# Minibinder variants against the methyltransferase RsmD

The target is 16S rRNA (guanine(966)-N(2))-methyltransferase RsmD from Clostridia.

Target sequence: MMRIITGTAKGKRLATLEGEATRPTSERIKGAIFSSIQFELDSRVVLDLFAGSGQMGLEALSRGAERATFIDASREAMEIVKKNSRDTGFFERSHFLVADYRNYIRKASGREKFDLVFIDPPYSMERCAECARLLVKSELIIPGALVVLECGTEIIDTDMLTSLGYEIIKDEHYGKKTSVCILLYRPE

Starting binder: SIFDLSWQIQQLDPFAMIYEANENGNIVYVKVKGKEYKYVFDESLTEDEMDAKLAEILERHLAALNQ

Predicted structure:
Amino acid sequence: MMRIITGTAKGKRLATLEGEATRPTSERIKGAIFSSIQFELDSRVVLDLFAGSGQMGLEALSRGAERATFIDASREAMEIVKKNSRDTGFFERSHFLVADYRNYIRKASGREKFDLVFIDPPYSMERCAECARLLVKSELIIPGALVVLECGTEIIDTDMLTSLGYEIIKDEHYGKKTSVCILLYRPE
Amino acid sequence: SIFDLSWQIQQLDPFAMIYEANENGNIVYVKVKGKEYKYVFDESLTEDEMDAKLAEILERHLAALNQ
Repeated sequence: MMRIITGTAKGKRLATLEGEATRPTSERIKGAIFSSIQFELDSRVVLDLFAGSGQMGLEALSRGAERATFIDASREAMEIVKKNSRDTGFFERSHFLVADYRNYIRKASGREKFDLVFIDPPYSMERCAECARLLVKSELIIPGALVVLECGTEIIDTDMLTSLGYEIIKDEHYGKKTSVCILLYRPE
Repeated sequence: SIFDLSWQIQQLDPFAMIYEANENGNIVYVKVKGKEYKYVFDESLTEDEMDAKLAEILERHLAALNQ
């Protein structure tokens, strides 16, 4: 069962895509991620780049984030994100766009700025490091931004990330199938 | 910007949706008031030109919603 863990919408249940609710480690991993960044959420501007049900962006809003932009290539996923944003009371603080992440990043370049980004692509993609690189190259994040990568089997090129100005503040594995890397953007 | 216009439309019509139907981004659907409109942009247009044309389209939908 997927729900908001903490904050102003604590305990609200979230509708899920079929199959998403059968991933029993998802809520545990979300808990671990937010425990790691729990003191850094107030007033942040969020990008949930592979929104799914919106659970990451909505959790951040519940914990004090200012607003969130939800991107997903699936119309069906976005209908669920919109339902969940209404049910949690965050619809007014939420912006929704159905688009491929590459198209969104290209169009938003120089026009949008974020300081908390969730990147949780489908496990068949090896796109976490690429997305982190694109955030810098397209100027979508500001110094002090947190970038959360949730990846399957992708081996993250940490030398490339540090060369772009990222500091790696967490790099954890959860079983054989999931890794979480939390980056702090300090380009100086 | 198209992002502000999209947000305003979705606040007035909670079931509205704007989506790119292909990777090139030249086919865009706009769903408002239960109707879905298909817009196909010339692939020779630059991204700025496509964004300008999309902004005009979204402004018309927003105006219709404010009536």

All structures and binding effects described here are computed, and none has been measured.

1. What does F3N/D4E/E36R do to the starting binder? It is predicted to impair binding, so the start remains the parent, the best design so far. In the parent, F3 rests against target Y104, K107, A108 and E112, E36 forms a salt bridge with target R75, and D4 has no steady partner. The mutant cannot be placed reliably. Losing the ring or bringing like charges together could be responsible, but the swaps are not separated.

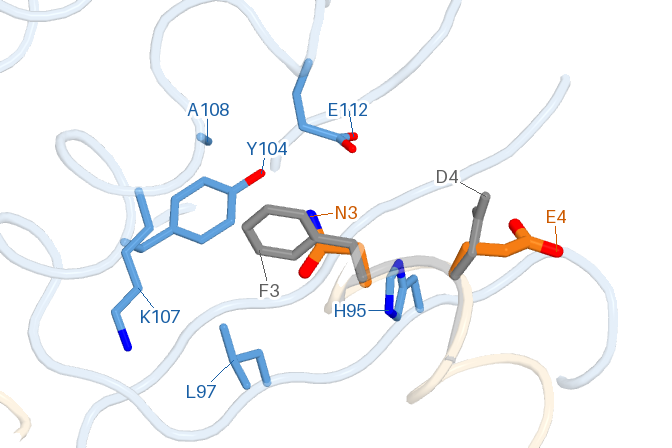
F3N/D4E overlaid on the parent's pose near target H95, L97, Y104, K107, A108 and E112, with old side chains gray, new ones orange and target residues blue. The close-ups each come from a single predicted structure, whose polar contacts are dashed; the text counts only contacts that most of the models share.

2. How does E36D, in the binder's third strand, fare? It scores about level with the parent and is not kept. The shorter acid loses the salt bridge to target R75, while binder I18 gains a backbone hydrogen bond with target V98. Either the bridge matters little or the new bond offsets its loss.

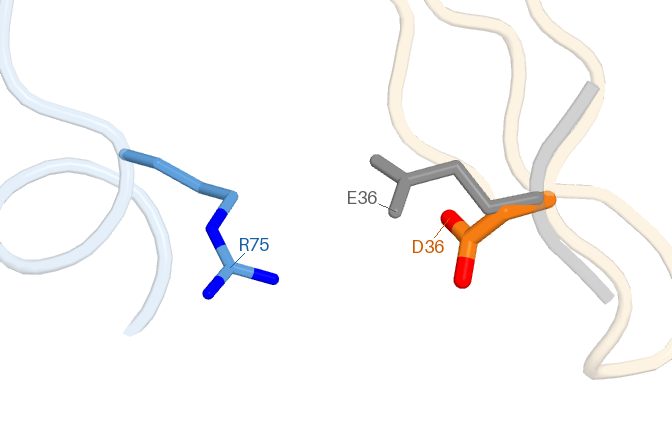
E36D beside target R75.

3. What comes of Y19Q, in the first strand? It is predicted to strengthen binding greatly, and the mutant becomes the parent. Tyrosine lies against target R75 and V98; glutamine keeps the V98 contact and hydrogen-bonds to R75. Binder I18 also gains a backbone bond with target V98, and binder F15 meets target R86. The slimmer polar side chain may suit the arginine while letting the two strands pair more closely.

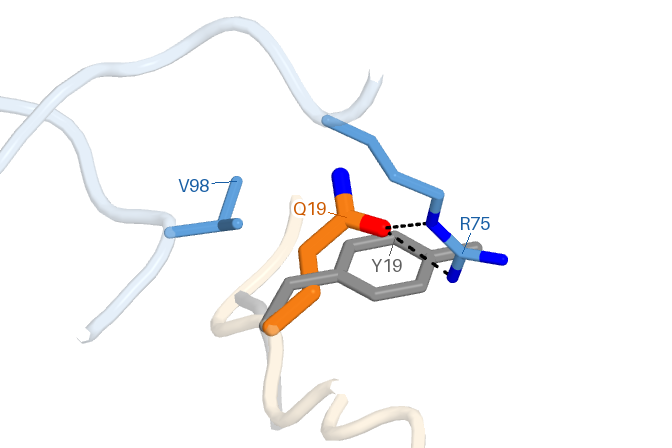
Y19Q with target R75 and V98.

4. What is the effect of D51Y, in the second helix? It is predicted to be severely damaging and is dropped. The parent's aspartate forms a salt bridge with target R111, whereas the mutant has no dependable bound arrangement. Beyond removing the charge, a bulky ring may simply fit poorly here.

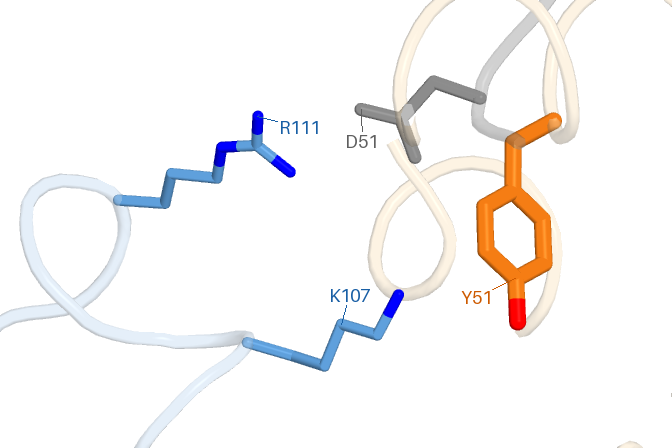
D51Y near target K107 and R111.

5. Does Y29F, in the second strand, make a difference? It is predicted to be tolerated, with no clear gain, and the parent stays. Either ring only grazes target R75, so the hydroxyl appears to contribute little.

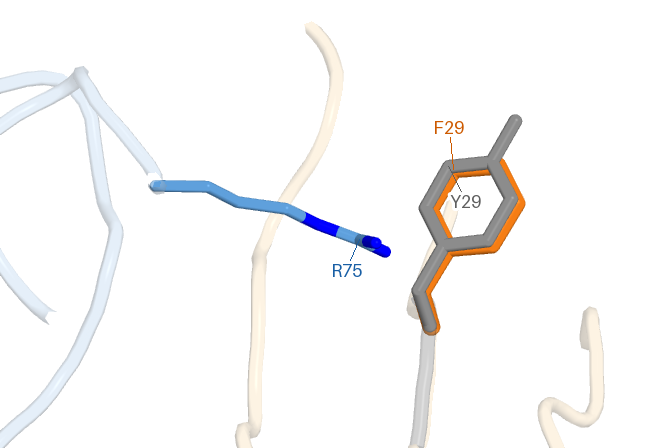
Y29F alongside target R75.

6. Where does Q10S, in the first helix, rank? It scores below the parent and is set aside. Glutamine lies against target F91 and F96 and hydrogen-bonds to the backbone of target S94. Serine makes only glancing contact with target K82 and F91, probably because it is too short to span the gap.

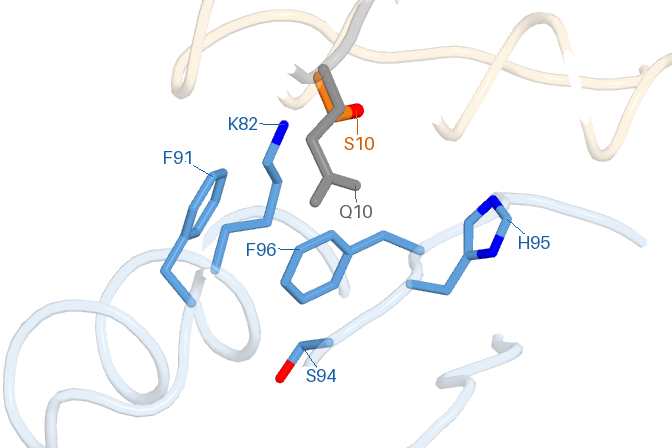
Q10S among target K82, F91, S94, H95 and F96.

7. What happens with the loop swap G25Q? It is predicted to weaken binding sharply, so glycine stays. The parent's G25 backbone hydrogen-bonds to target K107, but the mutant's position on the target is uncertain. The loop may need glycine's unusual backbone angles, or may lack room for a side chain.

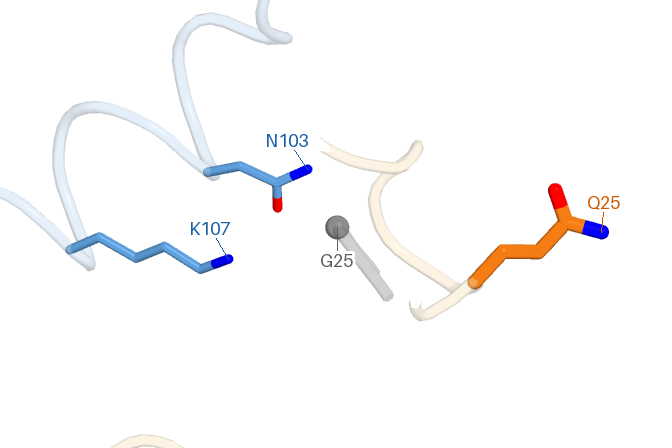
G25Q overlaid on the parent's pose near target N103 and K107.

8. How does W7Q, in the first helix, compare? It is predicted to impair binding and is discarded. Like tryptophan, glutamine rests against target H95, and it even adds a hydrogen bond to it. Elsewhere, binder E47 gains contact with target R106, but binder M17 loses contact with target R75, and binder K31 brings a like charge near that arginine. The added contacts apparently cannot make up for these changes and the loss of a broad ring.

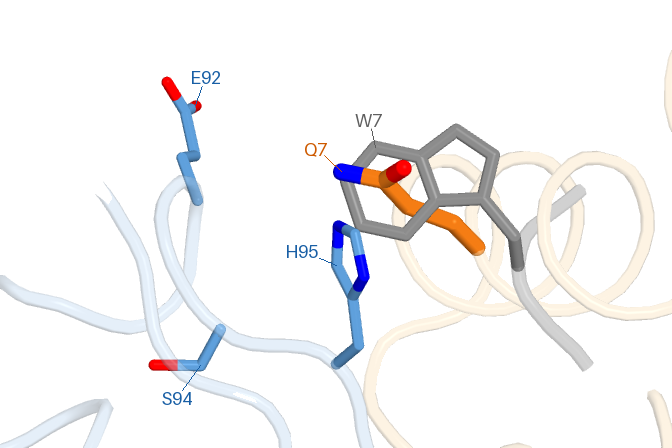
W7Q with target E92, S94 and H95.

9. What results from S6L/P14E/G25D? The mutant scores far below the parent, which stands. In the parent, S6 hydrogen-bonds to target H95, P14 touches target F91, and the backbones of P14 and G25 bond to target K82 and K107, respectively. No trustworthy complex emerges for the mutant. Replacing proline and glycine could reshape both loops, though no single swap can be blamed.

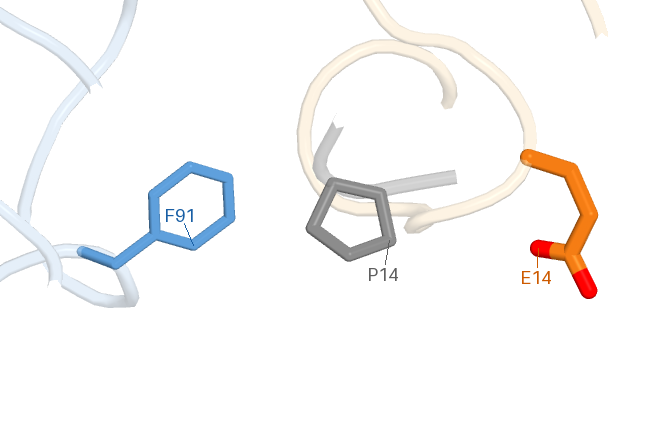
P14E overlaid on the parent's pose beside target F91.

10. What about E23L, in the loop after the first strand? It is predicted to improve binding and is carried forward. Leucine trades a salt bridge with target R102 for packing against target D100 and R102, keeps a backbone bond to target N103 and adds one to target R106. Binder E47 also settles against R106, while binder F15 leaves target R86. The gain may reflect how the loop sits more than leucine's hydrophobicity.

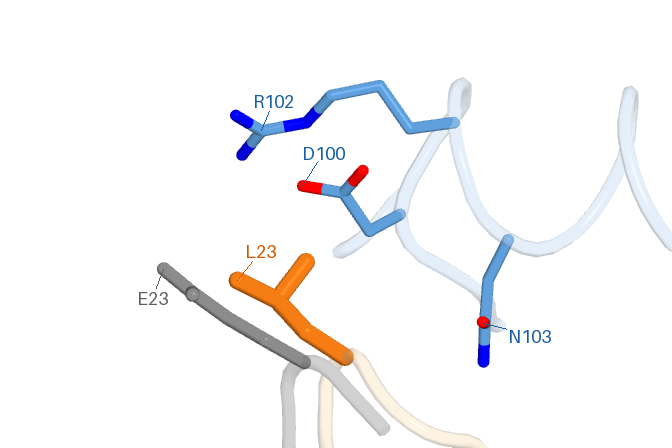
E23L near target D100, R102 and N103.

11. How does L23Q, at the same position, turn out? It scores about the same as the parent, so leucine stays. Glutamine retains the backbone bond to target N103 but loses the one to R106, along with the packing against target D100 and R102. Those lost contacts therefore seem dispensable.

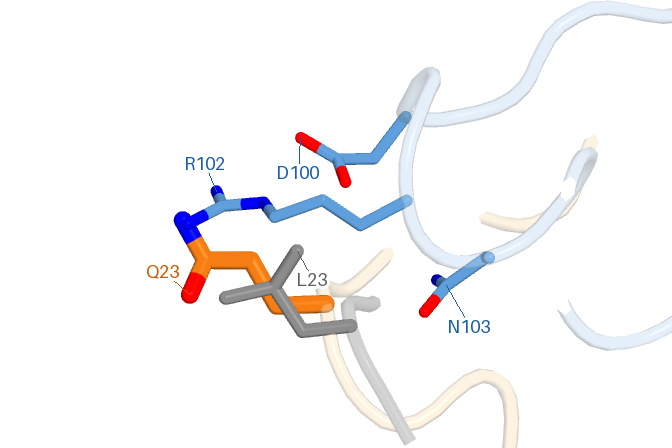
L23Q near target D100, R102 and N103.

12. What does E36F/D48R/D51H bring? It is predicted to be highly damaging and is not adopted. All three parent acids form salt bridges: E36 with target R75, D48 with target R111, and D51 with target K107 and R111. The mutant finds no convincing placement. Removing these acids together and adding an arginine probably suits this basic surface poorly, although each swap's share is unknown.

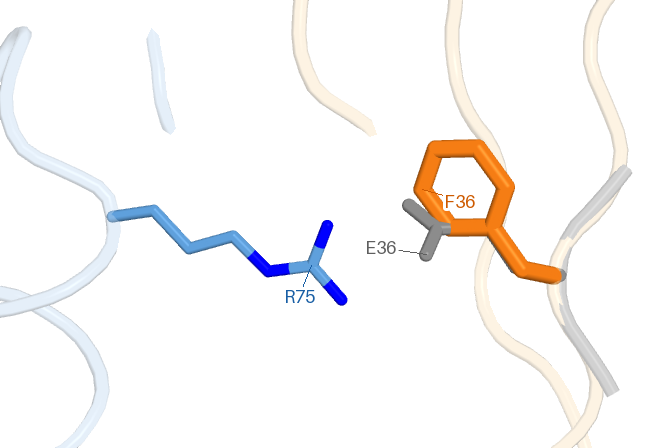
E36F overlaid on the parent's pose beside target R75.

13. How does the binder respond to W7H? The swap is predicted to weaken binding greatly, and tryptophan remains. In this parent, W7 lies against target H95 and hydrogen-bonds to the backbone of target S94; with histidine, the binding mode is unresolved. The smaller ring may be unable to supply the same reach and surface.

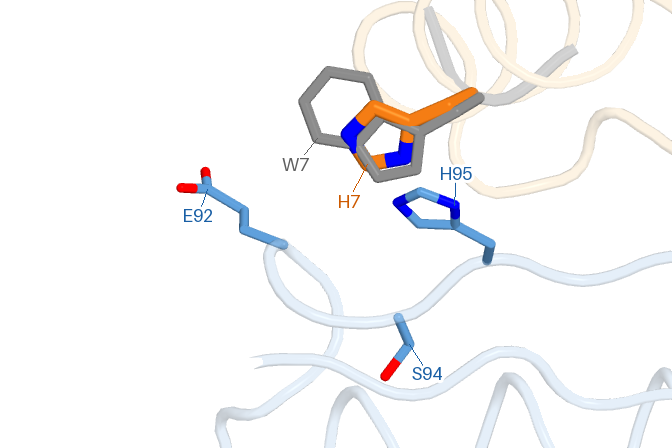
W7H with target E92, S94 and H95.

14. What follows from E20F, in the first strand? The mutant scores far above the parent and replaces it. Phenylalanine preserves the backbone pairing with target V98 and the contact with target K107, gives up a hydrogen bond to target N103 and reaches target A99. Binder F3 gains contacts with target H95 and L97, and binder S6 bonds to H95. The ring plausibly covers nonpolar surface, including the lysine's hydrocarbon stem, better than an acid can.

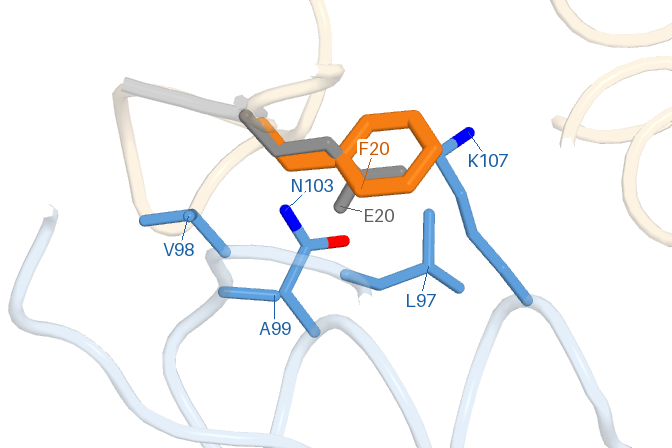
E20F among target L97, V98, A99, N103 and K107.

15. How do the loop swaps F15D/N22G/L23E fare together? They are predicted to be advantageous, and all three enter the parent. Binder position 15 still only brushes target K82, position 22 keeps its backbone bond to target N103, and position 23 loses its steady contacts. Binder W7 gains a bond to the backbone of target E92, and binder F20 reaches target Y104. Binder M17 shifts from target M78 and E79 to R75, against which binder Q19 stops packing. The local contacts do not explain the gain, which may come from a subtle repositioning.

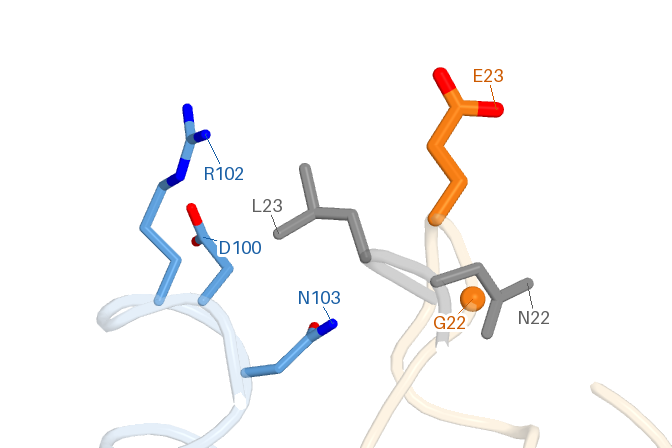
N22G/L23E near target D100, R102 and N103.

16. What does D51N do in the second helix? It is predicted to be tolerated without clear benefit, so aspartate stays. The salt bridge and packing with target R111 give way to faint contact with target K107 and R111. Binder E47 gains packing against K107, and binder F3 loses contact with R111. A small polar residue seems sufficient here, even uncharged.

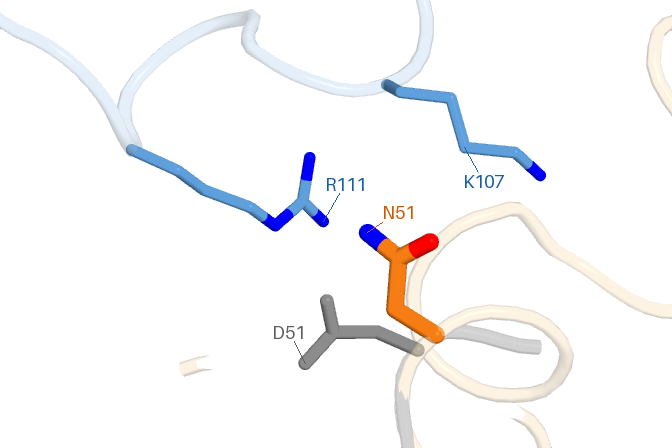
D51N near target K107 and R111.

The best design overall is mutant 15, which carries F15D/Y19Q/E20F/N22G, with position 23 back at glutamate. It scores far above the start, and its interface is predicted with confidence.

Final binder: SIFDLSWQIQQLDPDAMIQFAGENGNIVYVKVKGKEYKYVFDESLTEDEMDAKLAEILERHLAALNQ

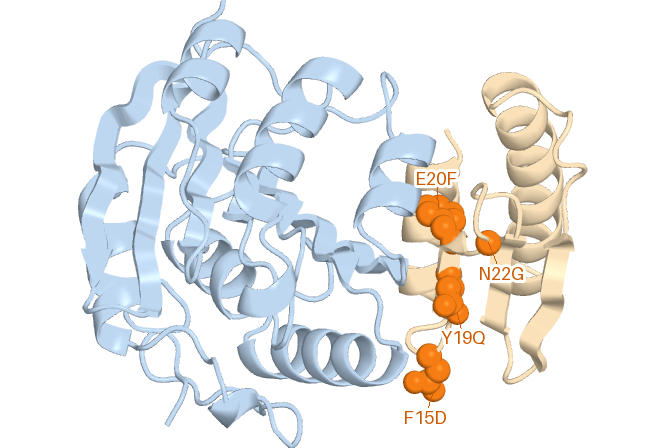
The final complex, with the target pale blue, the binder pale orange and side chains that differ from the start as orange spheres.

What does this target want from a binder? The predictions favor a strand that pairs with target V98 through the backbones of binder I18 and F20. The largest gains lie along it: glutamine at binder position 19, bonding to target R75, and phenylalanine at 20, against target L97, A99, Y104 and K107. In the first helix, they favor the large ring of W7 against target H95 and the long polar Q10 beside target F96. Binder F3 also makes broad contact, though it is never changed alone.

Around this core, the favored design keeps glycine at binder position 25 and presents acids at 36, 47, 48 and 51 to target R75, R106, K107 and R111. The salt bridge at binder position 36 or 51 appears individually dispensable, and positions 23 and 29 allow some variety. The predictions argue against shrinking binder W7 or Q10, replacing G25, putting tyrosine at 51, or removing the acids at 36, 48 and 51 together.